User: Which surface of this thioredoxin family protein from Actinomycetota does the antibody Fv cover?

Target: MDIELLYFDGCPNWHLTHERLTEALNATGSPGQAVRLRPVDTDATAQALRFPGSPTIRIDGQDPFPAPGETYGPTCRLYTTRDGLAGAPTVDQLVQVLTHGP

Starting Fv: VH: QVQLQQSGPRLVRPSQTLSLTCAISGDSISSDGITDSWIRQSPSRGLEWLGRTYTGFGPYNDYAVSVKSRITVNPDTSRNQFTLQLNSVTPEDTALYYCARTYYGLRGRSRRRSFYWGQGTLVTVSS VL: QSALTQPASVSGSPGQSITISCTGTSSDVDRYGSVNWYQQHPDKAPKVLLYEDSKRPSGVSSRFSGSKSGNTASLTISGLQAEDQADYHCSSSVPIVGLVFGGGTKLTVL

Modelled complex:
Amino acid sequence: MDIELLYFDGCPNWHLTHERLTEALNATGSPGQAVRLRPVDTDATAQALRFPGSPTIRIDGQDPFPAPGETYGPTCRLYTTRDGLAGAPTVDQLVQVLTHGP
Amino acid sequence: QVQLQQSGPRLVRPSQTLSLTCAISGDSISSDGITDSWIRQSPSRGLEWLGRTYTGFGPYNDYAVSVKSRITVNPDTSRNQFTLQLNSVTPEDTALYYCARTYYGLRGRSRRRSFYWGQGTLVTVSS
Amino acid sequence: QSALTQPASVSGSPGQSITISCTGTSSDVDRYGSVNWYQQHPDKAPKVLLYEDSKRPSGVSSRFSGSKSGNTASLTISGLQAEDQADYHCSSSVPIVGLVFGGGTKLTVL
């Protein structure tokens, strides 16, 4: 399983996402799973990677969360959670995507 | 116009806590697309980023590894300021301290970033 | 020691172009984000000259340009002027570690 965490330094909530992703990996039986951190700090890189904003998780090259829109750029991403709009997915959402898509 | 005004003591004794304040005028501390940082400068180590606060969605404080065990950066929305606390100081913490704000732009690309710096506070740690 | 290496000093004559390098170590090359450049005159706060390797904030002269290749970023100052005499710093973000600055370069205009 190949897991990337793409981030933009100006949106530091990727730290929270990294912590939650580690917790979710532990809870789903993969405590040693590596997470590759990939900075996306320029418009050119964001266009090349089709980066919709920070943070973005890719599992085997696929983003398991709904796209926030059609624009790419070094910008903040919002997630819809049970508790409203947030800057990071919840641990429960990460457990869901790690165990299965729909 | 955005301005950052620093305040705090210029002399602190070893083992005490260094506390500095950065007041923001012309904008709110809780503005989206921003981070507020502390940076220091000394002849021996040059410029050192110490930490920052982000008060947007998913609030987070981020600290340099070198000071992580001793530092706190706190936003104060009621006074429109943010603070630095550095515990257990030694003479090695003697430096010129700056606060700084970075605007990363809203809504992705197209806007240039903006940068604002406080005036600097020389803090001496000495008996 | 700094994880970003800059030359300690550089000099040039008015009207010349000069280049200041900022190099990450080979072990850190895949960890660095984009590079910022700062100009600092004596007794003043640093001023951001470039961000995202080569973009200029409002009010920064087009005489300042930047590039990045591999783990080395470069600041080029064309049409050197007396007021360009200052210290120049680079920075980059390193995951887990934080924002890292180079050791600085003193530019002398002769």
């Amino acid at each position: 399983m190949d897991i990337e965490l793409l981030y933009f330094d100006g949106c530091p909530n990727w730290h929270l996402t990294h912590e939650r992703l580690t917790e979710a990996l532990n809870a789903t039986g993969s405590p040693g799973q590596a997470v590759r951190l990939r900075p996306v700090d320029t418009d050119a890189t964001a266009q090349a990677l089709r980066f919709p904003g920070s943070p973005t998780i890719r599992i085997d090259g696929q983003d398991p969360f709904p796209a926030p829109g059609e624009t790419y750029g070094p910008t903040c991403r919002l997630y819809t959670t049970r508790d409203g709009l947030a800057g990071a997915p919840t641990v429960d959402q990460l457990v869901q995507v790690l165990t299965h898509g729909p | 116009q955005v301005q950052l005004q620093q305040s705090g003591p210029r002399l602190v004794r070893p083992s005490q806590t260094l506390s500095l304040t950065c007041a923001i005028s012309g904008d709110s501390i809780s503005s989206d697309g921003i981070t507020d940082s502390w940076i220091r400068q000394s002849p021996s180590r040059g410029l050192e980023w110490l930490g920052r606060t982000y008060t947007g969605f998913g609030p987070y404080n981020d600290y340099a590894v070198s000071v992580k065990s001793r530092i706190t950066v706190n936003p104060d929305t009621s006074r429109n300021q943010f603070t630095l606390q550095l515990n257990s100081v030694t003479p090695e913490d003697t430096a010129l301290y700056y606060c700084a704000r970075t605007y990363y732009g809203l809504r992705g690309r197209s806007r240039r970033r903006s940068f604002y710096w406080g005036q600097g506070t020389l803090v001496t740690v000495s008996s | 020691q700094s994880a970003l290496t800059q030359p300690a000093s550089v000099s040039g004559s008015p009207g010349q172009s000069i280049t200041i390098s900022c190099t990450g170590t080979s072990s850190d090359v895949d960890r660095y984000g984009s590079v910022n450049w700062y100009q600092q005159h004596p007794d003043k706060a640093p001023k951001v000259l470039l961000y995202e390797d080569s973009k200029r904030p409002s009010g920064v002269s087009s005489r300042f340009s930047g590039s990045k290749s591999g783990n080395t970023a470069s600041l080029t100052i064309s049409g050197l002027q007396a007021e360009d005499q200052a210290d120049y710093h680079c920075s980059s973000s390193v995951p887990i570690v934080g924002l890292v600055f180079g050791g600085g370069t003193k530019l002398t205009v002769l």

Advisor: It covers the Phe8–Gly10 loop, the helix beginning at Pro12, the stretch from Leu37 to Asp43, and loops around Leu78 and Ala86. Binder residues carry VH or VL and are numbered sequentially along each chain; all others are the target's. Every structure and binding change here is computed, not measured. Each variant is compared with the template, the best design so far.

User: How do you rate lysine in place of VH Arg52, valine for VH Phe57, methionine for VL Gly33 and glycine for VL Asp53? VH Arg52 contacts Asp9 and Pro12, VH Phe57 meets Asn13, Leu78, Leu85 and Ala86, and the VL pair graze Asp41 and Thr42.

Advisor: Most likely neutral, so the template stays. Lysine keeps the Asp9 salt bridge and valine still reaches Leu78 and Ala86, which may preserve enough of the interface.

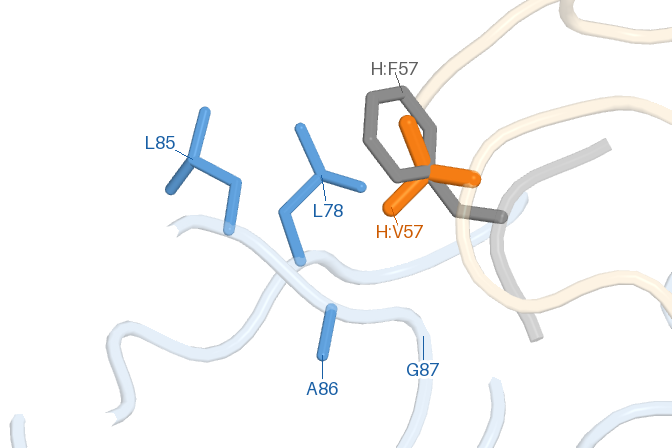
Valine (orange) replaces VH Phe57 (gray) near target Leu78, Leu85 and Ala86 (blue). The close-ups each come from a single predicted structure, whose polar contacts are dashed; the description keeps to bonds found in a majority of the models.

User: Would phenylalanine in place of VH Gly58, which brushes Asn13 and Gly87, raise or lower binding?

Advisor: Raise it, the prediction says, and this becomes the template. The ring rests against both residues, probably filling space that glycine leaves empty. The pose also shifts: VH Tyr54 gains a hydrogen bond to the Asp9 backbone as VH Arg52 loses one, and VL Asp30 settles against Arg38.

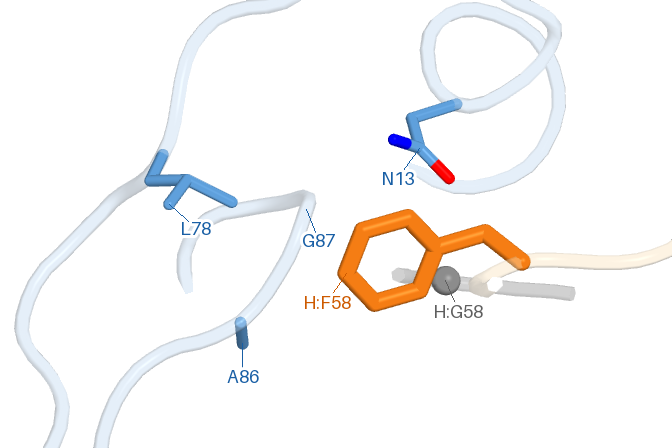
Phenylalanine replaces VH Gly58 near target Asn13, Leu78 and Gly87.

User: Would you keep asparagines in place of VH Tyr104 and VH Leu106, isoleucine for VH Arg111 and valine for VL Pro95? The first two touch Phe8, VH Arg111 skims Asp43 and Gly73–Thr75, and VL Pro95 meets Leu37.

Advisor: Drop them; predicted binding suffers badly. No reliable pose emerges, but small polar side chains plausibly cover Phe8's hydrophobic ring poorly.

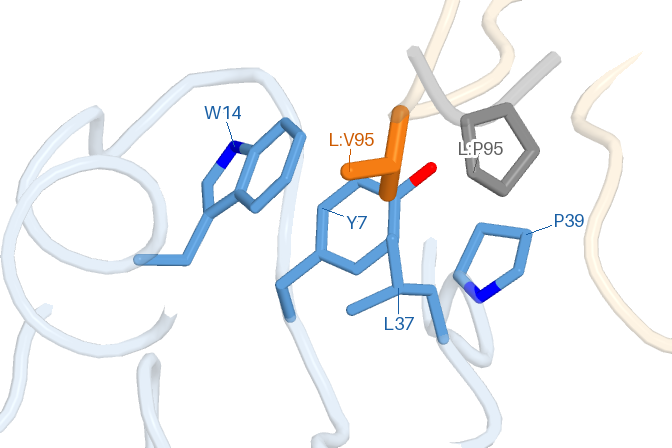
Valine replaces VL Pro95, overlaid on the template pose near target Tyr7 and Leu37.

User: Rate asparagines in place of VH Arg52, which pairs with Asp9, and VH Tyr60, which lies against His15.

Advisor: Very harmful, most likely, with no dependable pose. Asparagine offers neither arginine's charge nor tyrosine's broad face, and either loss could matter.

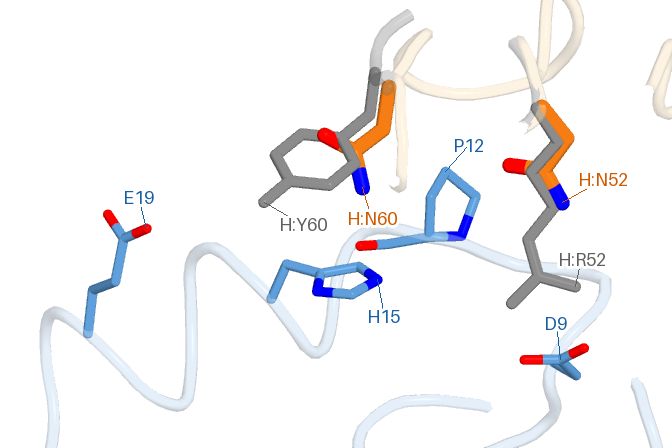
Asparagines replace VH Arg52 and VH Tyr60, overlaid on the template pose near target Asp9 and His15.

User: Does binding rise or fall with glutamine in place of VH Tyr54, isoleucine for VL Asp30, valine for VL Tyr32 and alanine for VL Ile96? VH Tyr54 contacts Asp9, Gly10 and Pro12; the others respectively pair with Arg38, graze Pro39 and touch Leu37.

Advisor: It is expected to fall sharply. The new contacts are uncertain, though losing a ring, a salt bridge and hydrophobic bulk together may be too much.

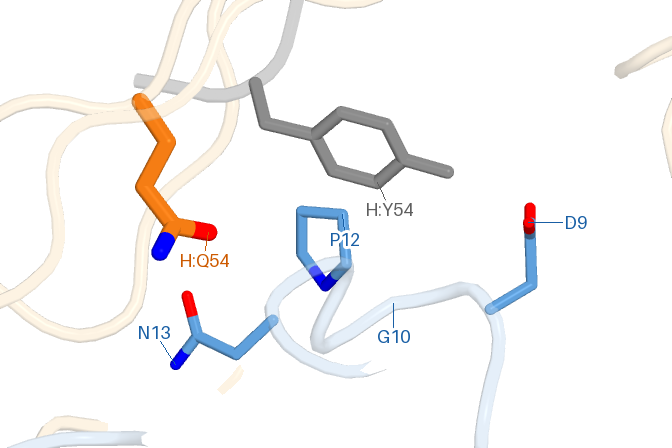
Glutamine replaces VH Tyr54 near target Asp9, Gly10 and Pro12.

User: Keep or drop histidine in place of VH Tyr104, which covers Phe8 and Gly10, with tryptophan for VL Ile96, beside Leu37?

Advisor: Drop them; modelled binding is far weaker and the pose unresolved. Histidine may cover too little, or tryptophan may crowd Leu37.

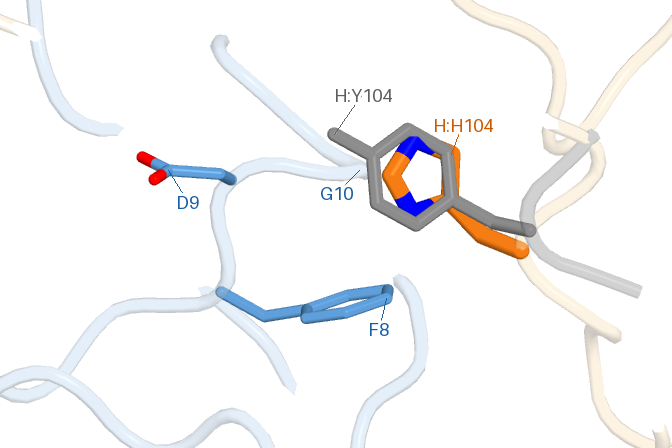
Histidine replaces VH Tyr104 near target Phe8, Asp9 and Gly10.

User: How does threonine in place of VL Ser93 rate? The serine lightly touches Tyr7 and Asp9.

Advisor: Strongly harmful on this template, by prediction. There is no trustworthy pose, and such slight contacts don't explain why one added methyl group costs so much.

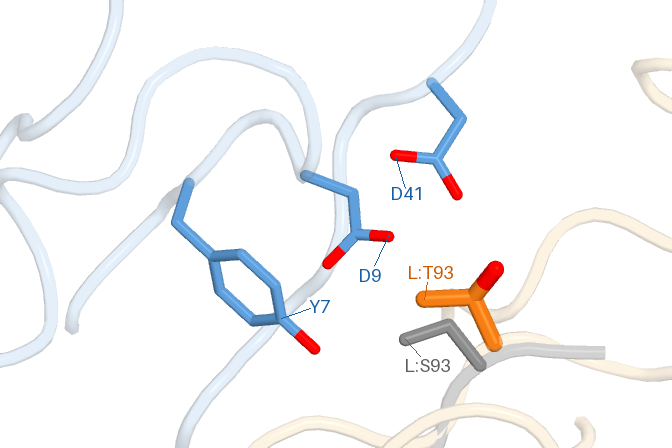
Threonine replaces VL Ser93, overlaid on the template pose near target Tyr7, Asp9 and Asp41.

User: Which way does binding move with tryptophan in place of VH Tyr54, threonine for VH Tyr104, lysine for VL Glu52 and arginine for VL Ser93? Both tyrosines touch Gly10, VL Glu52 sits by Thr42 and Asp43, and VL Ser93 brushes Asp9.

Advisor: Steeply down, as computed, with no clear placement. Lysine should suit the acidic Asp43, so the trouble may lie in the edits around Asp9 and Gly10.

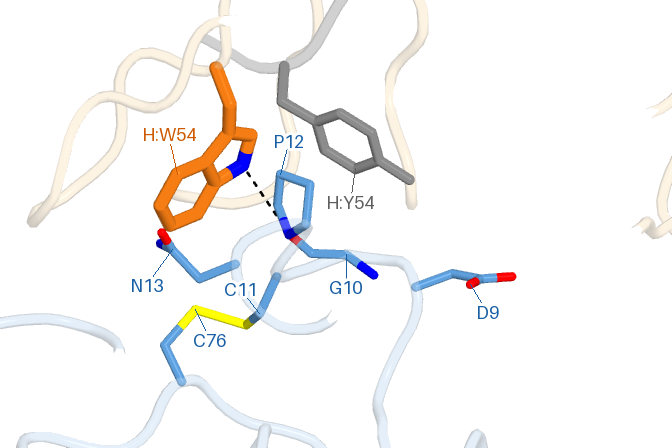
Tryptophan replaces VH Tyr54 near target Asp9, Pro12 and Cys76.

User: Would you keep asparagine in place of VH Tyr54, glycine for VL Asp30, phenylalanine for VL Tyr32 and valine for VL Pro95? The originals meet the Asp9 loop, Arg38, Pro39 (faintly) and Leu37, respectively.

Advisor: No; expected binding is much poorer. The pose is uncertain, but lost loop packing and a lost salt bridge are plausible causes.

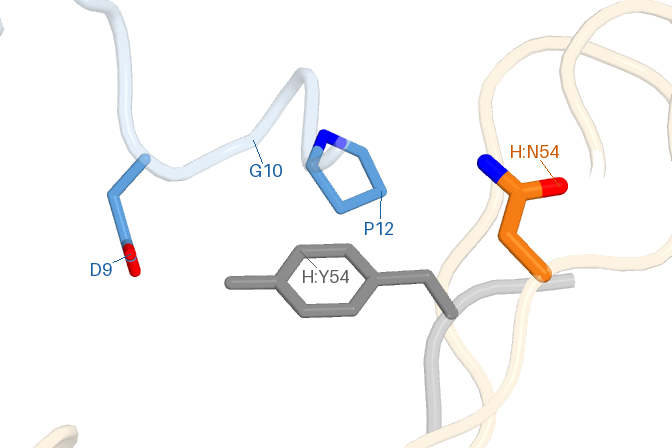
Asparagine replaces VH Tyr54 near target Asp9, Gly10 and Pro12.

User: Rate asparagine in place of VL Asp30, the salt-bridge partner of Arg38.

Advisor: Harmful, most likely. Asparagine holds no steady contact, and a new hydrogen bond from VH Asp62 to His15 doesn't compensate. Since this lone edit nearly preserves shape, the negative charge probably matters.

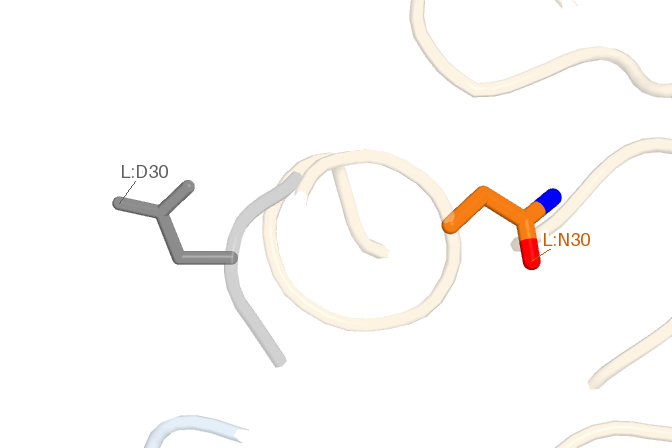
Asparagine replaces VL Asp30, with the template overlaid on the variant's pose.

User: Would histidine in place of nothing else and just two edits, serine in place of VH Phe58 and aspartate for VH Tyr60, raise or lower binding? The first ring touches Asn13 and Gly87, the second His15.

Advisor: The serine and aspartate lower it greatly, in the prediction, leaving no convincing pose. Short polar side chains presumably cannot replace the rings' packing.

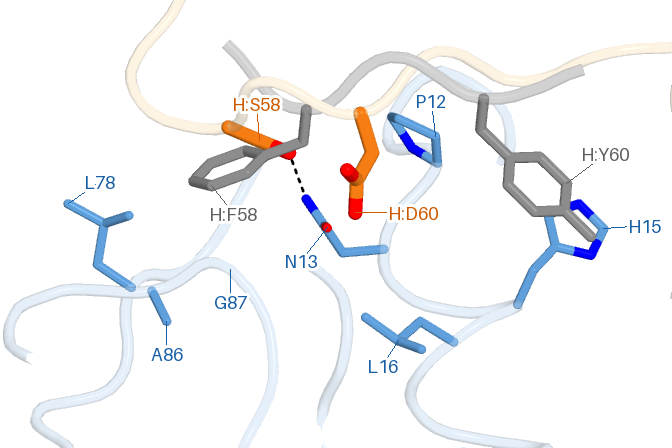
Serine replaces VH Phe58 and aspartate replaces VH Tyr60 near target Asn13, His15 and Gly87.

User: Keep or drop histidine in place of VH Arg52, alanine for VH Tyr54, tryptophan for VH Arg111 and valine for VL Gly33? The first two hold Asp9, VH Arg111 skims Asp43 and Gly73–Thr75, and VL Gly33 grazes Pro39 and Asp41.

Advisor: Drop them; computed binding suffers severely. The Fv has no reliable placement, perhaps because two partners of Asp9 change at once.

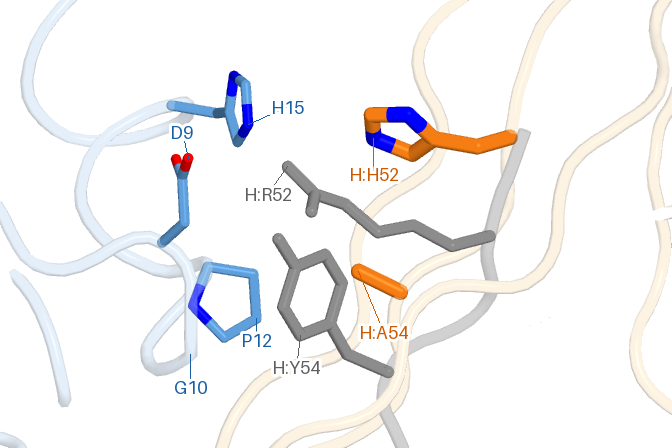
Histidine replaces VH Arg52 and alanine replaces VH Tyr54 near target Asp9 and Pro12.

User: How do you rate arginine in place of VH Tyr104, which lies on Phe8 and Gly10, plus methionine for VL Arg31, which just reaches Pro39?

Advisor: Very harmful, most likely, and the contacts are unresolved. A flexible, charged chain may suit Phe8 less than tyrosine does, though neither edit is isolated.

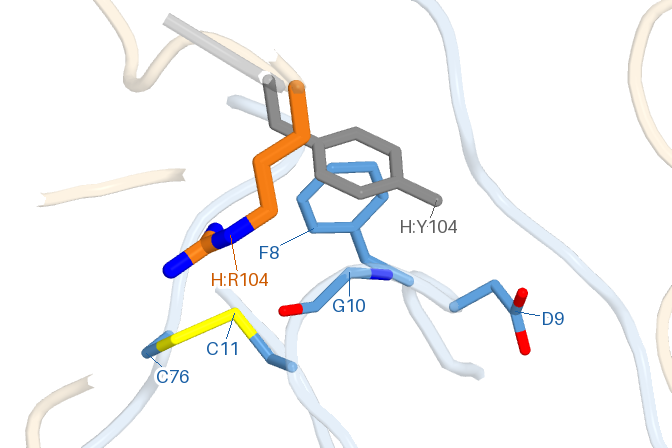
Arginine replaces VH Tyr104 near target Phe8, Gly10 and Cys76.

User: Does binding rise or fall with valine in place of VH Ile34, threonine for VL Ser93, leucine for VL Ile96 and arginine for VL Leu99? VL Ser93 brushes Tyr7 and Asp9, VL Ile96 touches Leu37, and the others lack steady contacts.

Advisor: It is predicted to rise, and all four edits enter the template. VL Arg99 forms a salt bridge with Asp9, while VL Leu96 reaches Trp14 and His18 as well as Leu37. VH Arg52 takes back the Asp9 backbone hydrogen bond from VH Tyr54. The added charge pairing and packing may explain the gain. The threonine, harmful alone, is tolerated here, so its effect seems to depend on context.

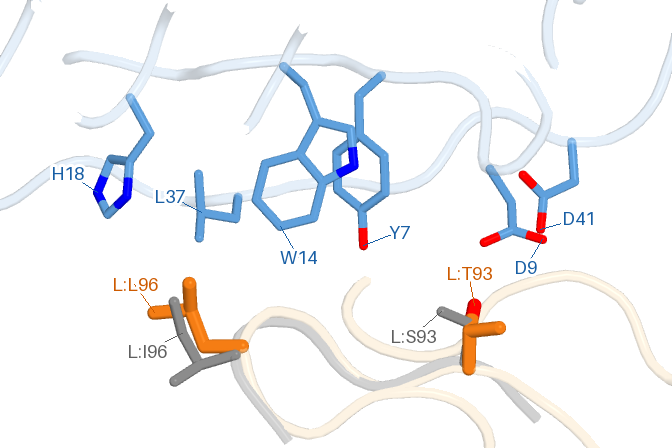
Leucine replaces VL Ile96 and threonine replaces VL Ser93 near target Asp9, Trp14, His18 and Leu37.

User: Would you keep leucines in place of VH Phe57, which rests on Leu78, and VL Arg31, which grazes Pro39?

Advisor: Keep them; predicted binding improves, making this the template. The leucines only brush Leu78 and Pro39, so the contacts don't explain the gain.

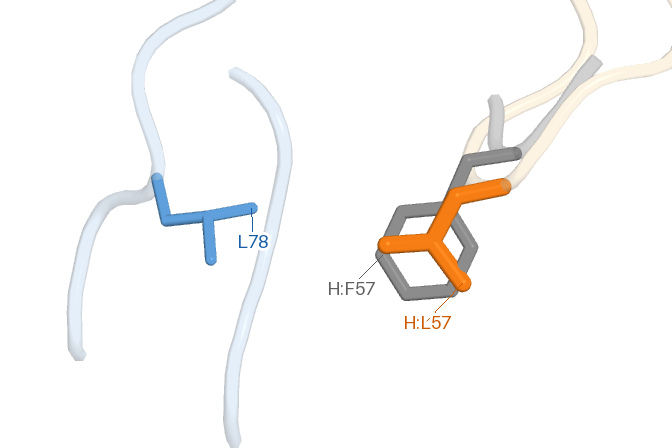
Leucine replaces VH Phe57 near target Leu78.

User: Rate arginine in place of VH Tyr60, now against Pro12 and His15, with phenylalanine for VL Leu31, which skims Pro39.

Advisor: Very harmful, most likely. Arginine keeps both contacts and adds a salt bridge to Glu19, but phenylalanine makes no lasting contact. VH Asp62 loses its His15 hydrogen bond, and packing disappears between VH Arg52 and Asp9 and between VH Arg113 and Phe8. Those losses may outweigh the new bridge.

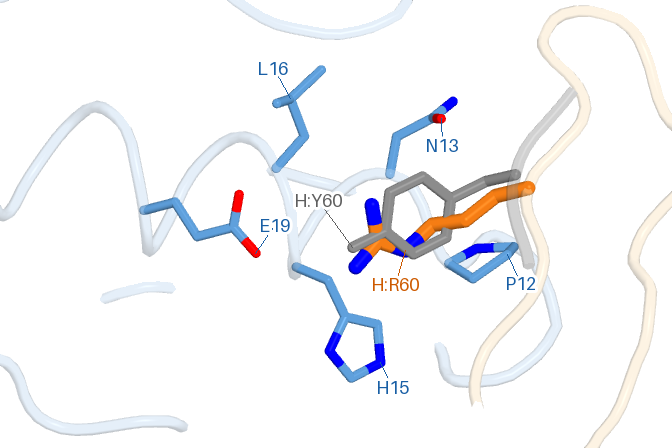
Arginine replaces VH Tyr60 near target Pro12, His15 and Glu19.

User: Which design comes out best, and what does this target want?

Advisor: The best carries VH Val34, VH Leu57, VH Phe58, VL Leu31, VL Thr93, VL Leu96 and VL Arg99. It is predicted to bind far better than the start, with a confidently modelled interface.

Final Fv: VH: QVQLQQSGPRLVRPSQTLSLTCAISGDSISSDGVTDSWIRQSPSRGLEWLGRTYTGLFPYNDYAVSVKSRITVNPDTSRNQFTLQLNSVTPEDTALYYCARTYYGLRGRSRRRSFYWGQGTLVTVSS VL: QSALTQPASVSGSPGQSITISCTGTSSDVDLYGSVNWYQQHPDKAPKVLLYEDSKRPSGVSSRFSGSKSGNTASLTISGLQAEDQADYHCSSTVPLVGRVFGGGTKLTVL

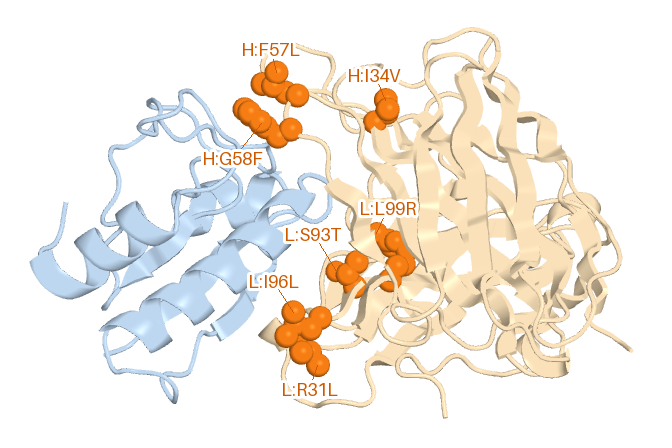
The final complex shows the target in pale blue, the binder in pale orange and the changed side chains as orange spheres.

The predictions favor positive charges around Asp9, from VH Arg52 and VL Arg99, surrounded by aromatic packing: VH Tyr104 on Phe8 and Gly10, VH Tyr54 on Pro12, VH Tyr60 on Pro12 and His15, and VH Phe58 now on Leu78 and Leu85–Gly87. Nonpolar VL Pro95 and VL Leu96 cover the Leu37 patch, VH Asp62 hydrogen-bonds to His15, and VL Lys55 pairs with Asp43. VL Asp30 is preferred to asparagine, although its Arg38 bridge is not among the final contacts.

They disfavor replacing those three tyrosines, even with other rings, though each replacement comes with other edits. They also caution against removing charge beside Asp9, or accepting a new salt bridge at the cost of established packing.